The target was a HepT-like domain-containing protein from Chloroflexota. Its site was a largely helical surface, with aliphatic and aromatic side chains among charged and polar ones.

Target sequence: MDEKVLLLESSIRRDMEVIAGIYEEIARRPGIAQADEDTLIVIAYHLHNLYNAFENIFLNIAALFENTAEEVARWHSQLLERMRLDLMPLRPAVIDDVAYDALDELRRFRHLFRHAYGIRLDRARLRLVLDKALVLQKVYPALLERFIAFLRTLVG

The starting design was a minibinder of 79 residues: MKNLTESERKAILKKLKKKADELYDKYKDEDYGADKFAEEFLNYVEQFDLDDKTIFLVYKLLKDYVEKLEKVMEERKKQ

Predicted structure:
Amino acid sequence: MDEKVLLLESSIRRDMEVIAGIYEEIARRPGIAQADEDTLIVIAYHLHNLYNAFENIFLNIAALFENTAEEVARWHSQLLERMRLDLMPLRPAVIDDVAYDALDELRRFRHLFRHAYGIRLDRARLRLVLDKALVLQKVYPALLERFIAFLRTLVG
Amino acid sequence: MKNLTESERKAILKKLKKKADELYDKYKDEDYGADKFAEEFLNYVEQFDLDDKTIFLVYKLLKDYVEKLEKVMEERKKQ
Repeated sequence: MDEKVLLLESSIRRDMEVIAGIYEEIARRPGIAQADEDTLIVIAYHLHNLYNAFENIFLNIAALFENTAEEVARWHSQLLERMRLDLMPLRPAVIDDVAYDALDELRRFRHLFRHAYGIRLDRARLRLVLDKALVLQKVYPALLERFIAFLRTLVG
Repeated sequence: MKNLTESERKAILKKLKKKADELYDKYKDEDYGADKFAEEFLNYVEQFDLDDKTIFLVYKLLKDYVEKLEKVMEERKKQ
């Protein structure tokens, strides 16, 4: 248990560094209204990767606390929803409603991006997704540090 | 910000095209093949530190392969 918990904390901190790097890449670009089409594609790419980085954190948490391998595979589409649930004494909620709303928008955008042969990069849609990503940027560090603090209570 | 030379960009794109060809062959006969392709290809792409121009070219490559996979899937449904 202690070794698995320490490995989970380490993986979360690594993924937080990845997330911070993605936000730095997004911040180096002009706003959606001023960006040319090539820049919009770059922003969209980073927004897609942003959700992937958060999803990796959530998969690793689920693997430690909620796994049976068969159940995880079956309900994987509900992974984000489960991270909002307080499951004490097993684990607290990982995210709150504000983070969930932003992550759900990013998840929907990742789906659209992956089916991209029909996507035109609508500035209005990208503006919405980016705004949600920026809200998430403000709240996710405290949420994940709170969860890491919980993890540290499990190490004896 | 990373700025790739043209030689570095060409080397990366060659690797990415080879991977895209491999994944195309892997998923061309599968249900939801385009979705599986996009997920695995973009996961592979994340290993590389890309500049903006290369990201744009990767997006174009992704679109081309996804469109090919969707056409193959549609032709199978007609049979």

All structures and outcomes reported here were predicted computationally and remain untested by experiment.

At the outset, the binder's second helix placed Asp35, Ala38 and Glu39 against target Arg114 and His115, Leu42 against target His48 and Phe113, Val45 against target Tyr45, and Glu46 against target Asn49. In its third helix, Asp52 formed a salt bridge with target Arg29, while Ile55, Phe56 and Tyr59 covered a mostly hydrophobic patch that included target Ile41, Val42, Tyr45 and Phe113. Each variant was made from, and compared with, the best design up to that point, termed the incumbent. Replacements were always in the binder.

## Variant 1: positions 43, 52 and 63

Changing asparagine 43 to lysine, aspartate 52 to tyrosine and lysine 63 to serine gave a variant that scored far below the starting design. Tyrosine could not preserve the salt bridge from Asp52 to target Arg29, whereas the other two positions had made only marginal contact. That loss was a plausible cause, but the complex could not be modelled reliably and the three effects were inseparable.

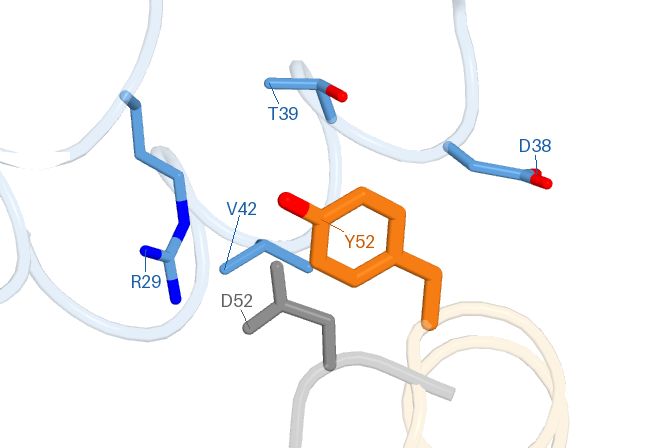
Aspartate 52 to tyrosine, with the old side chain in gray, the new in orange, and target Arg29, Asp38, Thr39 and Val42 in blue. These views use one predicted model apiece and draw its polar contacts as dashes; only those that persist from model to model count as bonds in the text.

## Variant 2: position 16

The replacement of leucine 16 by valine scored about level with the starting design, which was retained. Neither side chain, in the first helix, made lasting contact with the target, which probably explained the indifference.

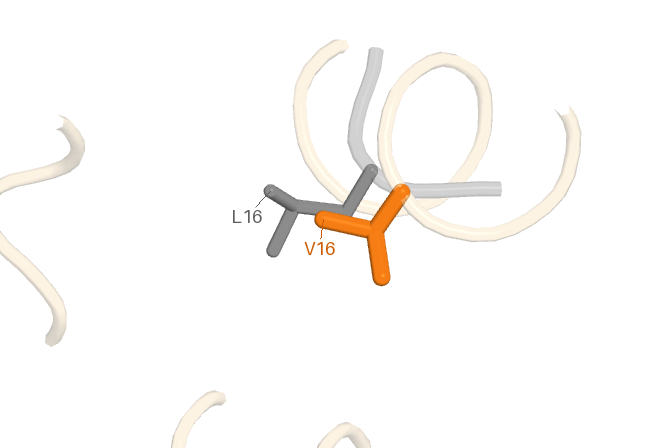
Leucine 16 to valine, with no target residue near enough to be drawn.

## Variant 3: positions 55 and 56

Isoleucine 55 to tyrosine, with phenylalanine 56 to asparagine, greatly underperformed in silico. Ile55 had rested against target Val42 and Tyr45, and Phe56 against target Asp38 and Ile41. No dependable arrangement emerged for the variant. Added bulk at one position, or a polar amide at the other, may have spoiled the fit to this largely nonpolar surface.

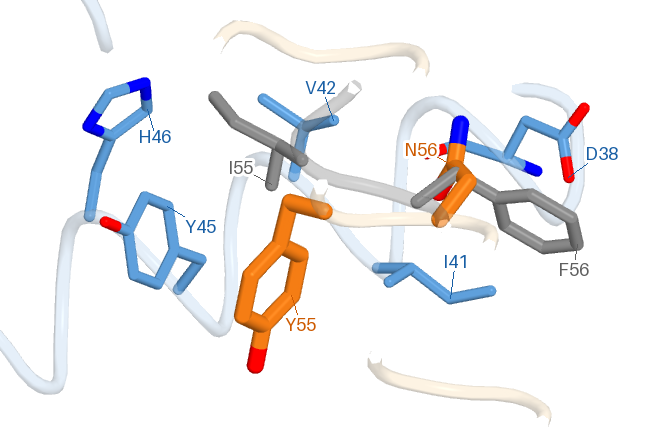
Isoleucine 55 to tyrosine and phenylalanine 56 to asparagine, near target Asp38, Ile41, Val42 and Tyr45.

## Variant 4: position 35

On its own, aspartate 35 to threonine scored below the incumbent. The aspartate, in the second helix, had lain against target His115 and hydrogen-bonded to it; without it, the binder's placement became uncertain. A neutral, branched side chain was presumably a poor substitute for the carboxylate as a partner for histidine.

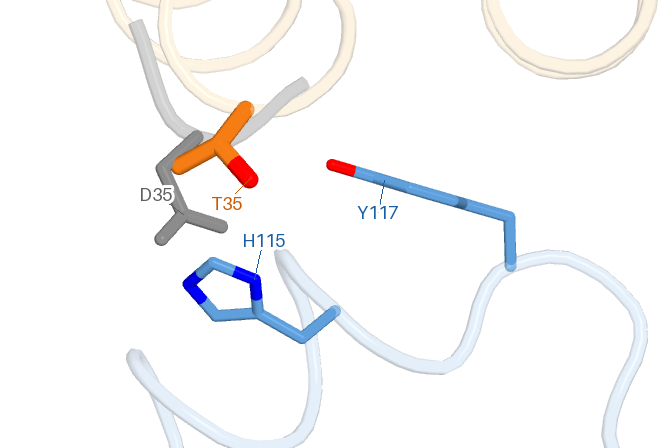
Aspartate 35 to threonine, beside target His115 and Tyr117.

## Variant 5: position 38

Alanine 38 to serine outperformed the starting design in silico and was carried forward. Alanine had merely touched target Arg114, whereas serine hydrogen-bonded to its backbone. Binder Leu42 and Asn43 also gained contact with that arginine, and binder Glu46 with target Asn52, although Leu42 lost target His48. The benefit probably came from adding a hydroxyl within reach of the target's main chain with little extra bulk.

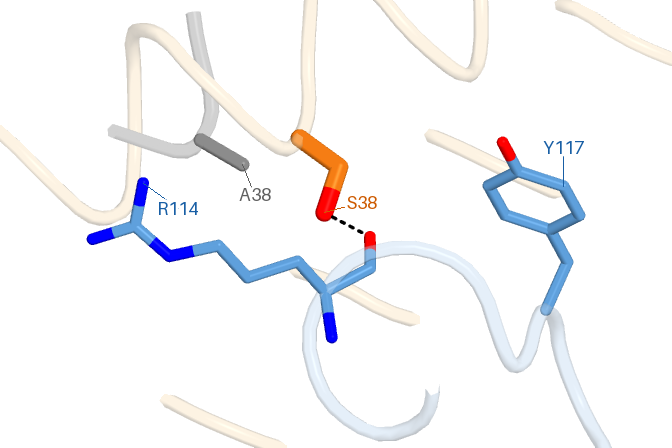
Alanine 38 to serine, beside target Arg114 and Tyr117.

## Variant 6: positions 52 and 66

A variant combining aspartate 52 to glutamate with valine 66 to asparagine scored below the new incumbent. Asp52 had paired with target Arg29, and Val66 had leaned on target Tyr117. Glutamate kept the charge but lengthened its reach, while asparagine made a nonpolar contact residue polar. Either could have been responsible, and the predicted complex was too uncertain to interpret.

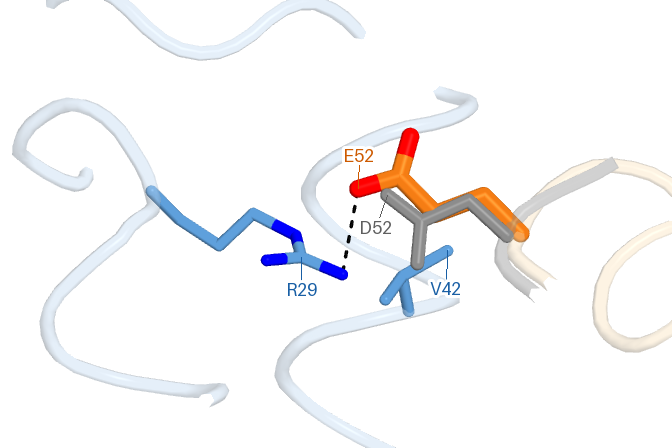
Aspartate 52 to glutamate, with target Arg29 and Val42.

## Variant 7: positions 46, 59 and 63

Together, glutamate 46 to lysine, tyrosine 59 to phenylalanine and lysine 63 to valine underperformed in silico. Phe59 preserved the contacts with target Ile41 and Phe113, and both it and Val63 reached target Tyr117. However, position 46 lost its hydrogen bond to target Asn52, and binder Asp35 and Asn43 lost theirs to target Tyr117 and Arg114, respectively. The added nonpolar contact apparently did not repay these polar losses.

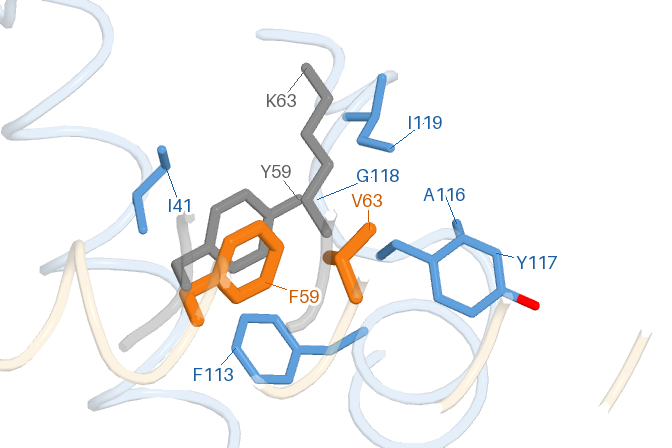
Tyrosine 59 to phenylalanine and lysine 63 to valine, near target Ile41, Phe113 and Tyr117.

## Variant 8: positions 35, 39 and 63

With aspartate 35 changed to serine, glutamate 39 to proline and lysine 63 to glutamate, the design scored far below the incumbent. Asp35 had hydrogen-bonded to target His115 and Tyr117, and Glu39 had bonded to target His115 and formed a salt bridge with Arg114; binder Lys63 was peripheral. The variant could not be placed with confidence. Removing both carboxylates probably dismantled this network, and proline, lacking a backbone amide hydrogen, may also have distorted the second helix.

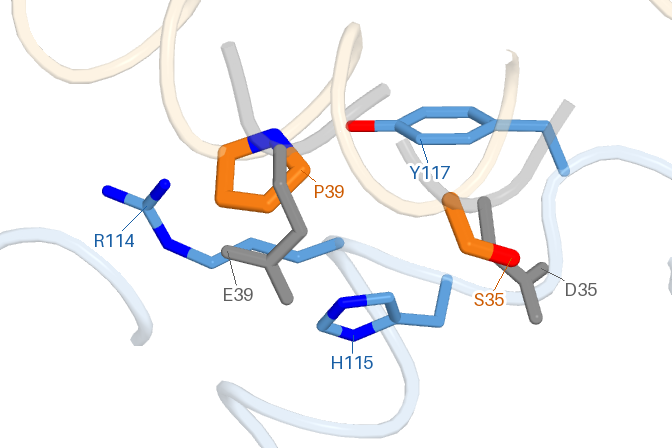
Glutamate 39 to proline and aspartate 35 to serine, with target Arg114, His115 and Tyr117.

## Variant 9: position 56

Phenylalanine 56 to valine scored above the incumbent and was adopted alongside Ser38. The ring had touched target Asp38 and Ile41, whereas valine here reached only Asp38. The contacts did not explain the gain, although a compact side chain may have been easier to accommodate between the two proteins.

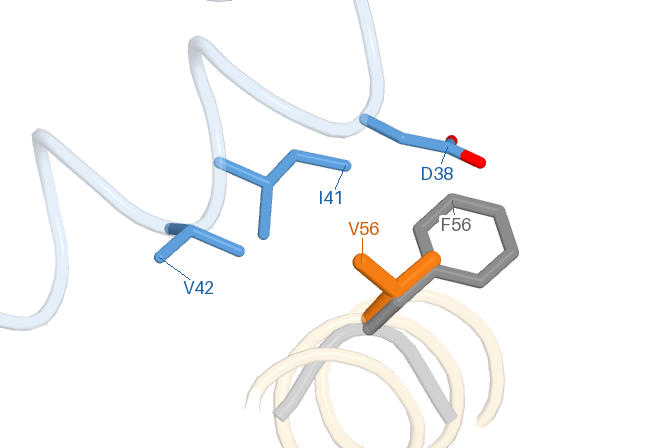
Phenylalanine 56 to valine, near target Asp38, Ile41 and Val42.

## Variant 10: positions 46 and 70

The pairing of glutamate 46 to tyrosine with glutamate 70 to lysine outperformed the incumbent in silico, and both were kept. Position 46 exchanged a hydrogen bond to target Asn52 for packing against target Asn49 and Asn52. Lys70, in the third helix, reached target Tyr117, where glutamate had made no persistent contact. Either new contact, or the removal of negative charge, could have contributed.

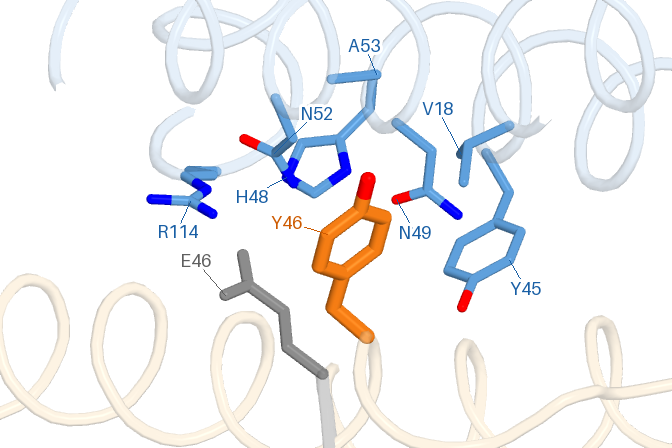
Glutamate 46 to tyrosine, among target residues including Tyr45, His48, Asn49 and Asn52.

## Variant 11: positions 46, 59 and 63

Tyrosine 46 to lysine, tyrosine 59 to histidine and lysine 63 to valine jointly scored below the incumbent. Lys46 gave up the contacts with target Asn49 and Asn52. His59 kept target Ile41 but traded Phe113 for Gly118, Val63 met target Ile119, and binder Glu39 lost target His115. Losing the coverage of the two tyrosine rings may have outweighed the gains, though no replacement was isolated.

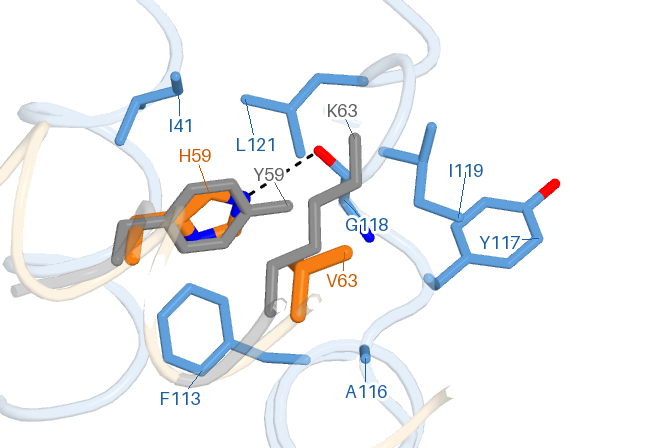
Tyrosine 59 to histidine and lysine 63 to valine, near target Ile41, Phe113, Gly118 and Ile119.

## Variant 12: position 45

The single replacement of valine 45 by tyrosine underperformed in silico by a wide margin. Both side chains lay against target Tyr45, but binder Ser38 lost contact with target Tyr117, and binder Glu39 lost its hydrogen bond and packing with target His115. These losses further along the second helix suggested that the larger ring had altered how the helix sat.

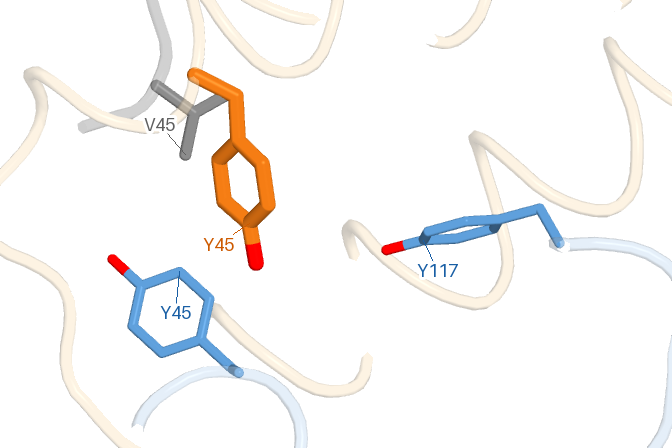
Binder valine 45 to tyrosine, with target Tyr45 and Tyr117.

## Variant 13: position 52

When aspartate 52 was changed to tryptophan, the variant scored below the incumbent. The indole touched target Asp38 and Val42, but the salt bridge to target Arg29 disappeared, as did the contact of binder Met1 with target Arg28. The replacement also removed a like charge near target Glu25, so the ion pair appeared to be worth more than that relief and the added surface together.

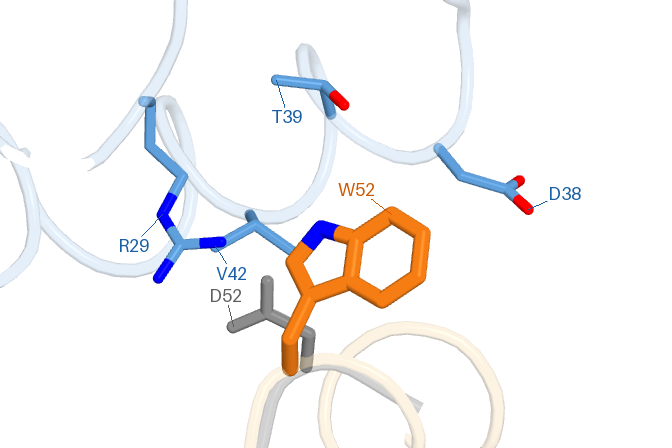
Aspartate 52 to tryptophan, near target Arg29, Asp38, Thr39 and Val42.

## Variant 14: positions 1, 34 and 46

A variant carrying methionine 1 to serine, alanine 34 to valine and tyrosine 46 to arginine scored above the incumbent and succeeded it. Ser1 only grazed target Glu25 and Arg28, where methionine had rested on the latter, and Arg46 kept target Asn49 but not Asn52. Position 34 exchanged a backbone hydrogen bond to target Tyr117 for packing against target His115.

Elsewhere, binder Ser38 settled against target Arg114 and binder Val66 against target His115 and Ala116, while Ser38 lost target Tyr117 and binder Glu39 lost target His115. Repacking around this histidine was a possible source of the gain, but credit could not be assigned to one replacement.

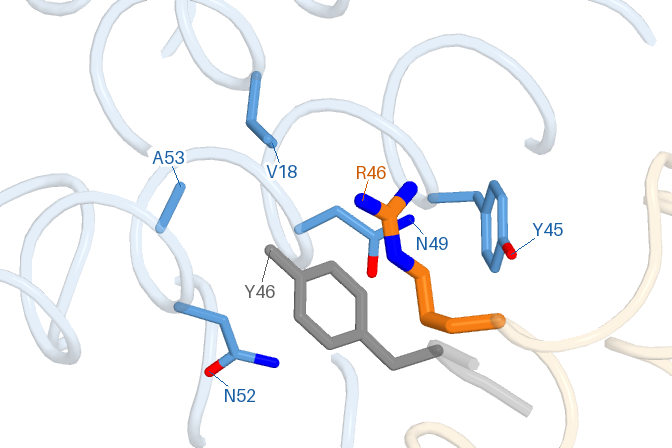
Tyrosine 46 to arginine, near target Val18, Tyr45, Asn49 and Asn52.

## Variant 15: position 45

Valine 45 to glutamine underperformed the incumbent in silico. Glutamine stayed against target Tyr45 and even added a hydrogen bond to it. That bond may not have covered the cost of desolvating an amide and ordering a longer side chain. As with tyrosine, the result suggested a position suited to a small nonpolar residue.

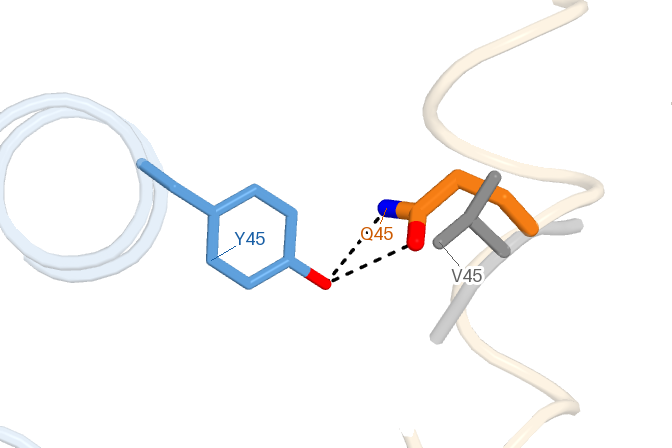
Binder valine 45 to glutamine, beside target Tyr45.

## Variant 16: position 56

Converting valine 56 to lysine produced a design that scored below the incumbent. In that incumbent, valine touched both Asp38 and Ile41 of the target. Lysine formed a salt bridge with the aspartate but left the isoleucine. An ion pair made by a long, flexible side chain was seemingly less useful here than a compact nonpolar fit.

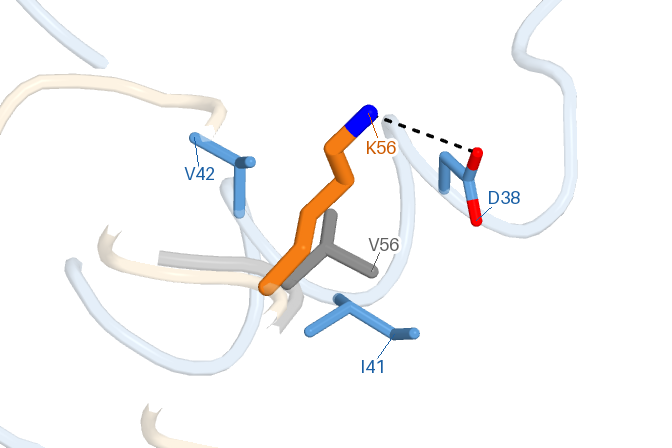
Valine 56 to lysine, near target Asp38, Ile41 and Val42.

## Variant 17: positions 34 and 56

Valine 34 to threonine, combined with valine 56 to methionine, scored far below the incumbent. Thr34 no longer held contact with target His115, and Met56 retained target Asp38 but not Ile41. Binder Ser38, Leu42 and Val66 also lost packing with target Arg114, His48 and His115, respectively, although other contacts appeared. Added polarity at position 34, added length at position 56, or both may have loosened the fit.

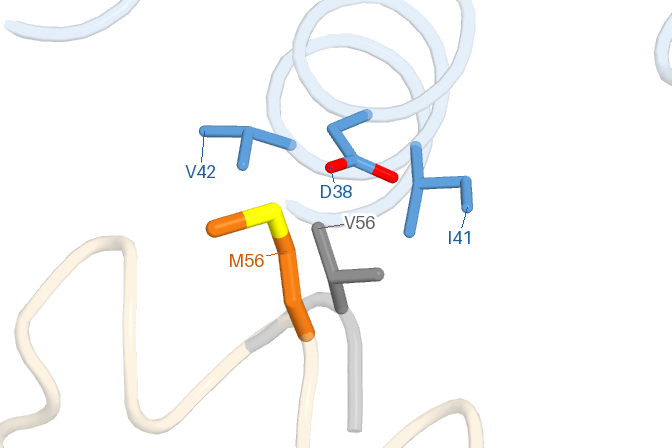
Valine 56 to methionine, near target Asp38, Ile41 and Val42.

## Variant 18: position 52

The replacement of aspartate 52 by isoleucine underperformed in silico. Isoleucine still touched target Arg29 but could not pair with its charge, and the contact with target Val42 was lost. As with tryptophan, nonpolar contact appeared unable to substitute for the salt bridge.

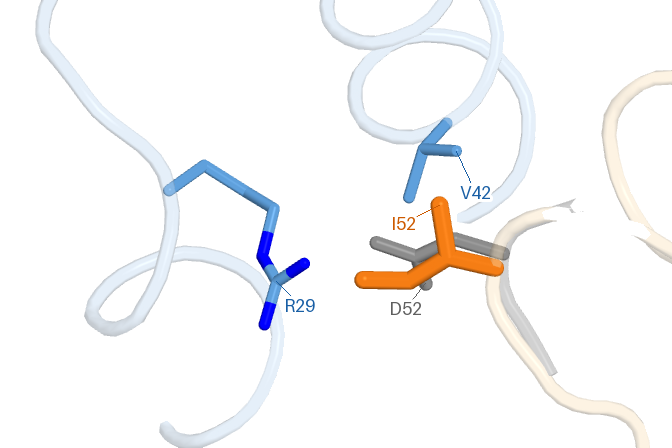
Aspartate 52 to isoleucine, with target Arg29 and Val42.

## The resulting design

The best design was variant 14, which scored far above the start and had a confidently predicted interface. Its sequence was: SKNLTESERKAILKKLKKKADELYDKYKDEDYGVDKFSEEFLNYVRQFDLDDKTIVLVYKLLKDYVEKLKKVMEERKKQ

It differed from the starting design by methionine 1 to serine, alanine 34 to valine, alanine 38 to serine, glutamate 46 to arginine (by way of tyrosine), phenylalanine 56 to valine and glutamate 70 to lysine.

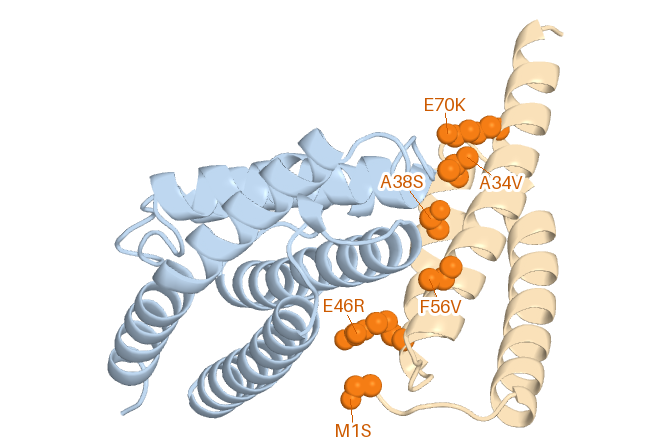
The final complex, with the target in pale blue, the binder in pale orange and the side chains that differ from the start as orange spheres.

## What the predictions favored

Around target Arg114 and His115, the predictions favored short hydrogen-bonding side chains on the binder: aspartate at position 35 for the histidine and serine at 38 for the arginine's backbone, each supported by a single replacement. Binder Val34, Glu39, Val66 and Lys70 surrounded this pair of target residues, though they were varied only in combinations.

Over the hydrophobic patch, compact nonpolar residues were preferred, with binder Val45 against target Tyr45 and binder Val56 against target Asp38 and Ile41. Binder Leu42, Ile55 and Tyr59 completed the cover, without being tested individually. At position 52, aspartate opposite target Arg29 was favored over every alternative tried. At position 46, tyrosine and arginine both reached target Asn49 in improved variants, whereas lysine made no lasting contact, always with other replacements present.

The predictions argued against removing the carboxylates at binder positions 35 and 52, and against large or polar residues at 45 and 56, even when these offered a new hydrogen bond or salt bridge. More tentatively, they disfavored extra bulk at position 55 and proline within the second helix.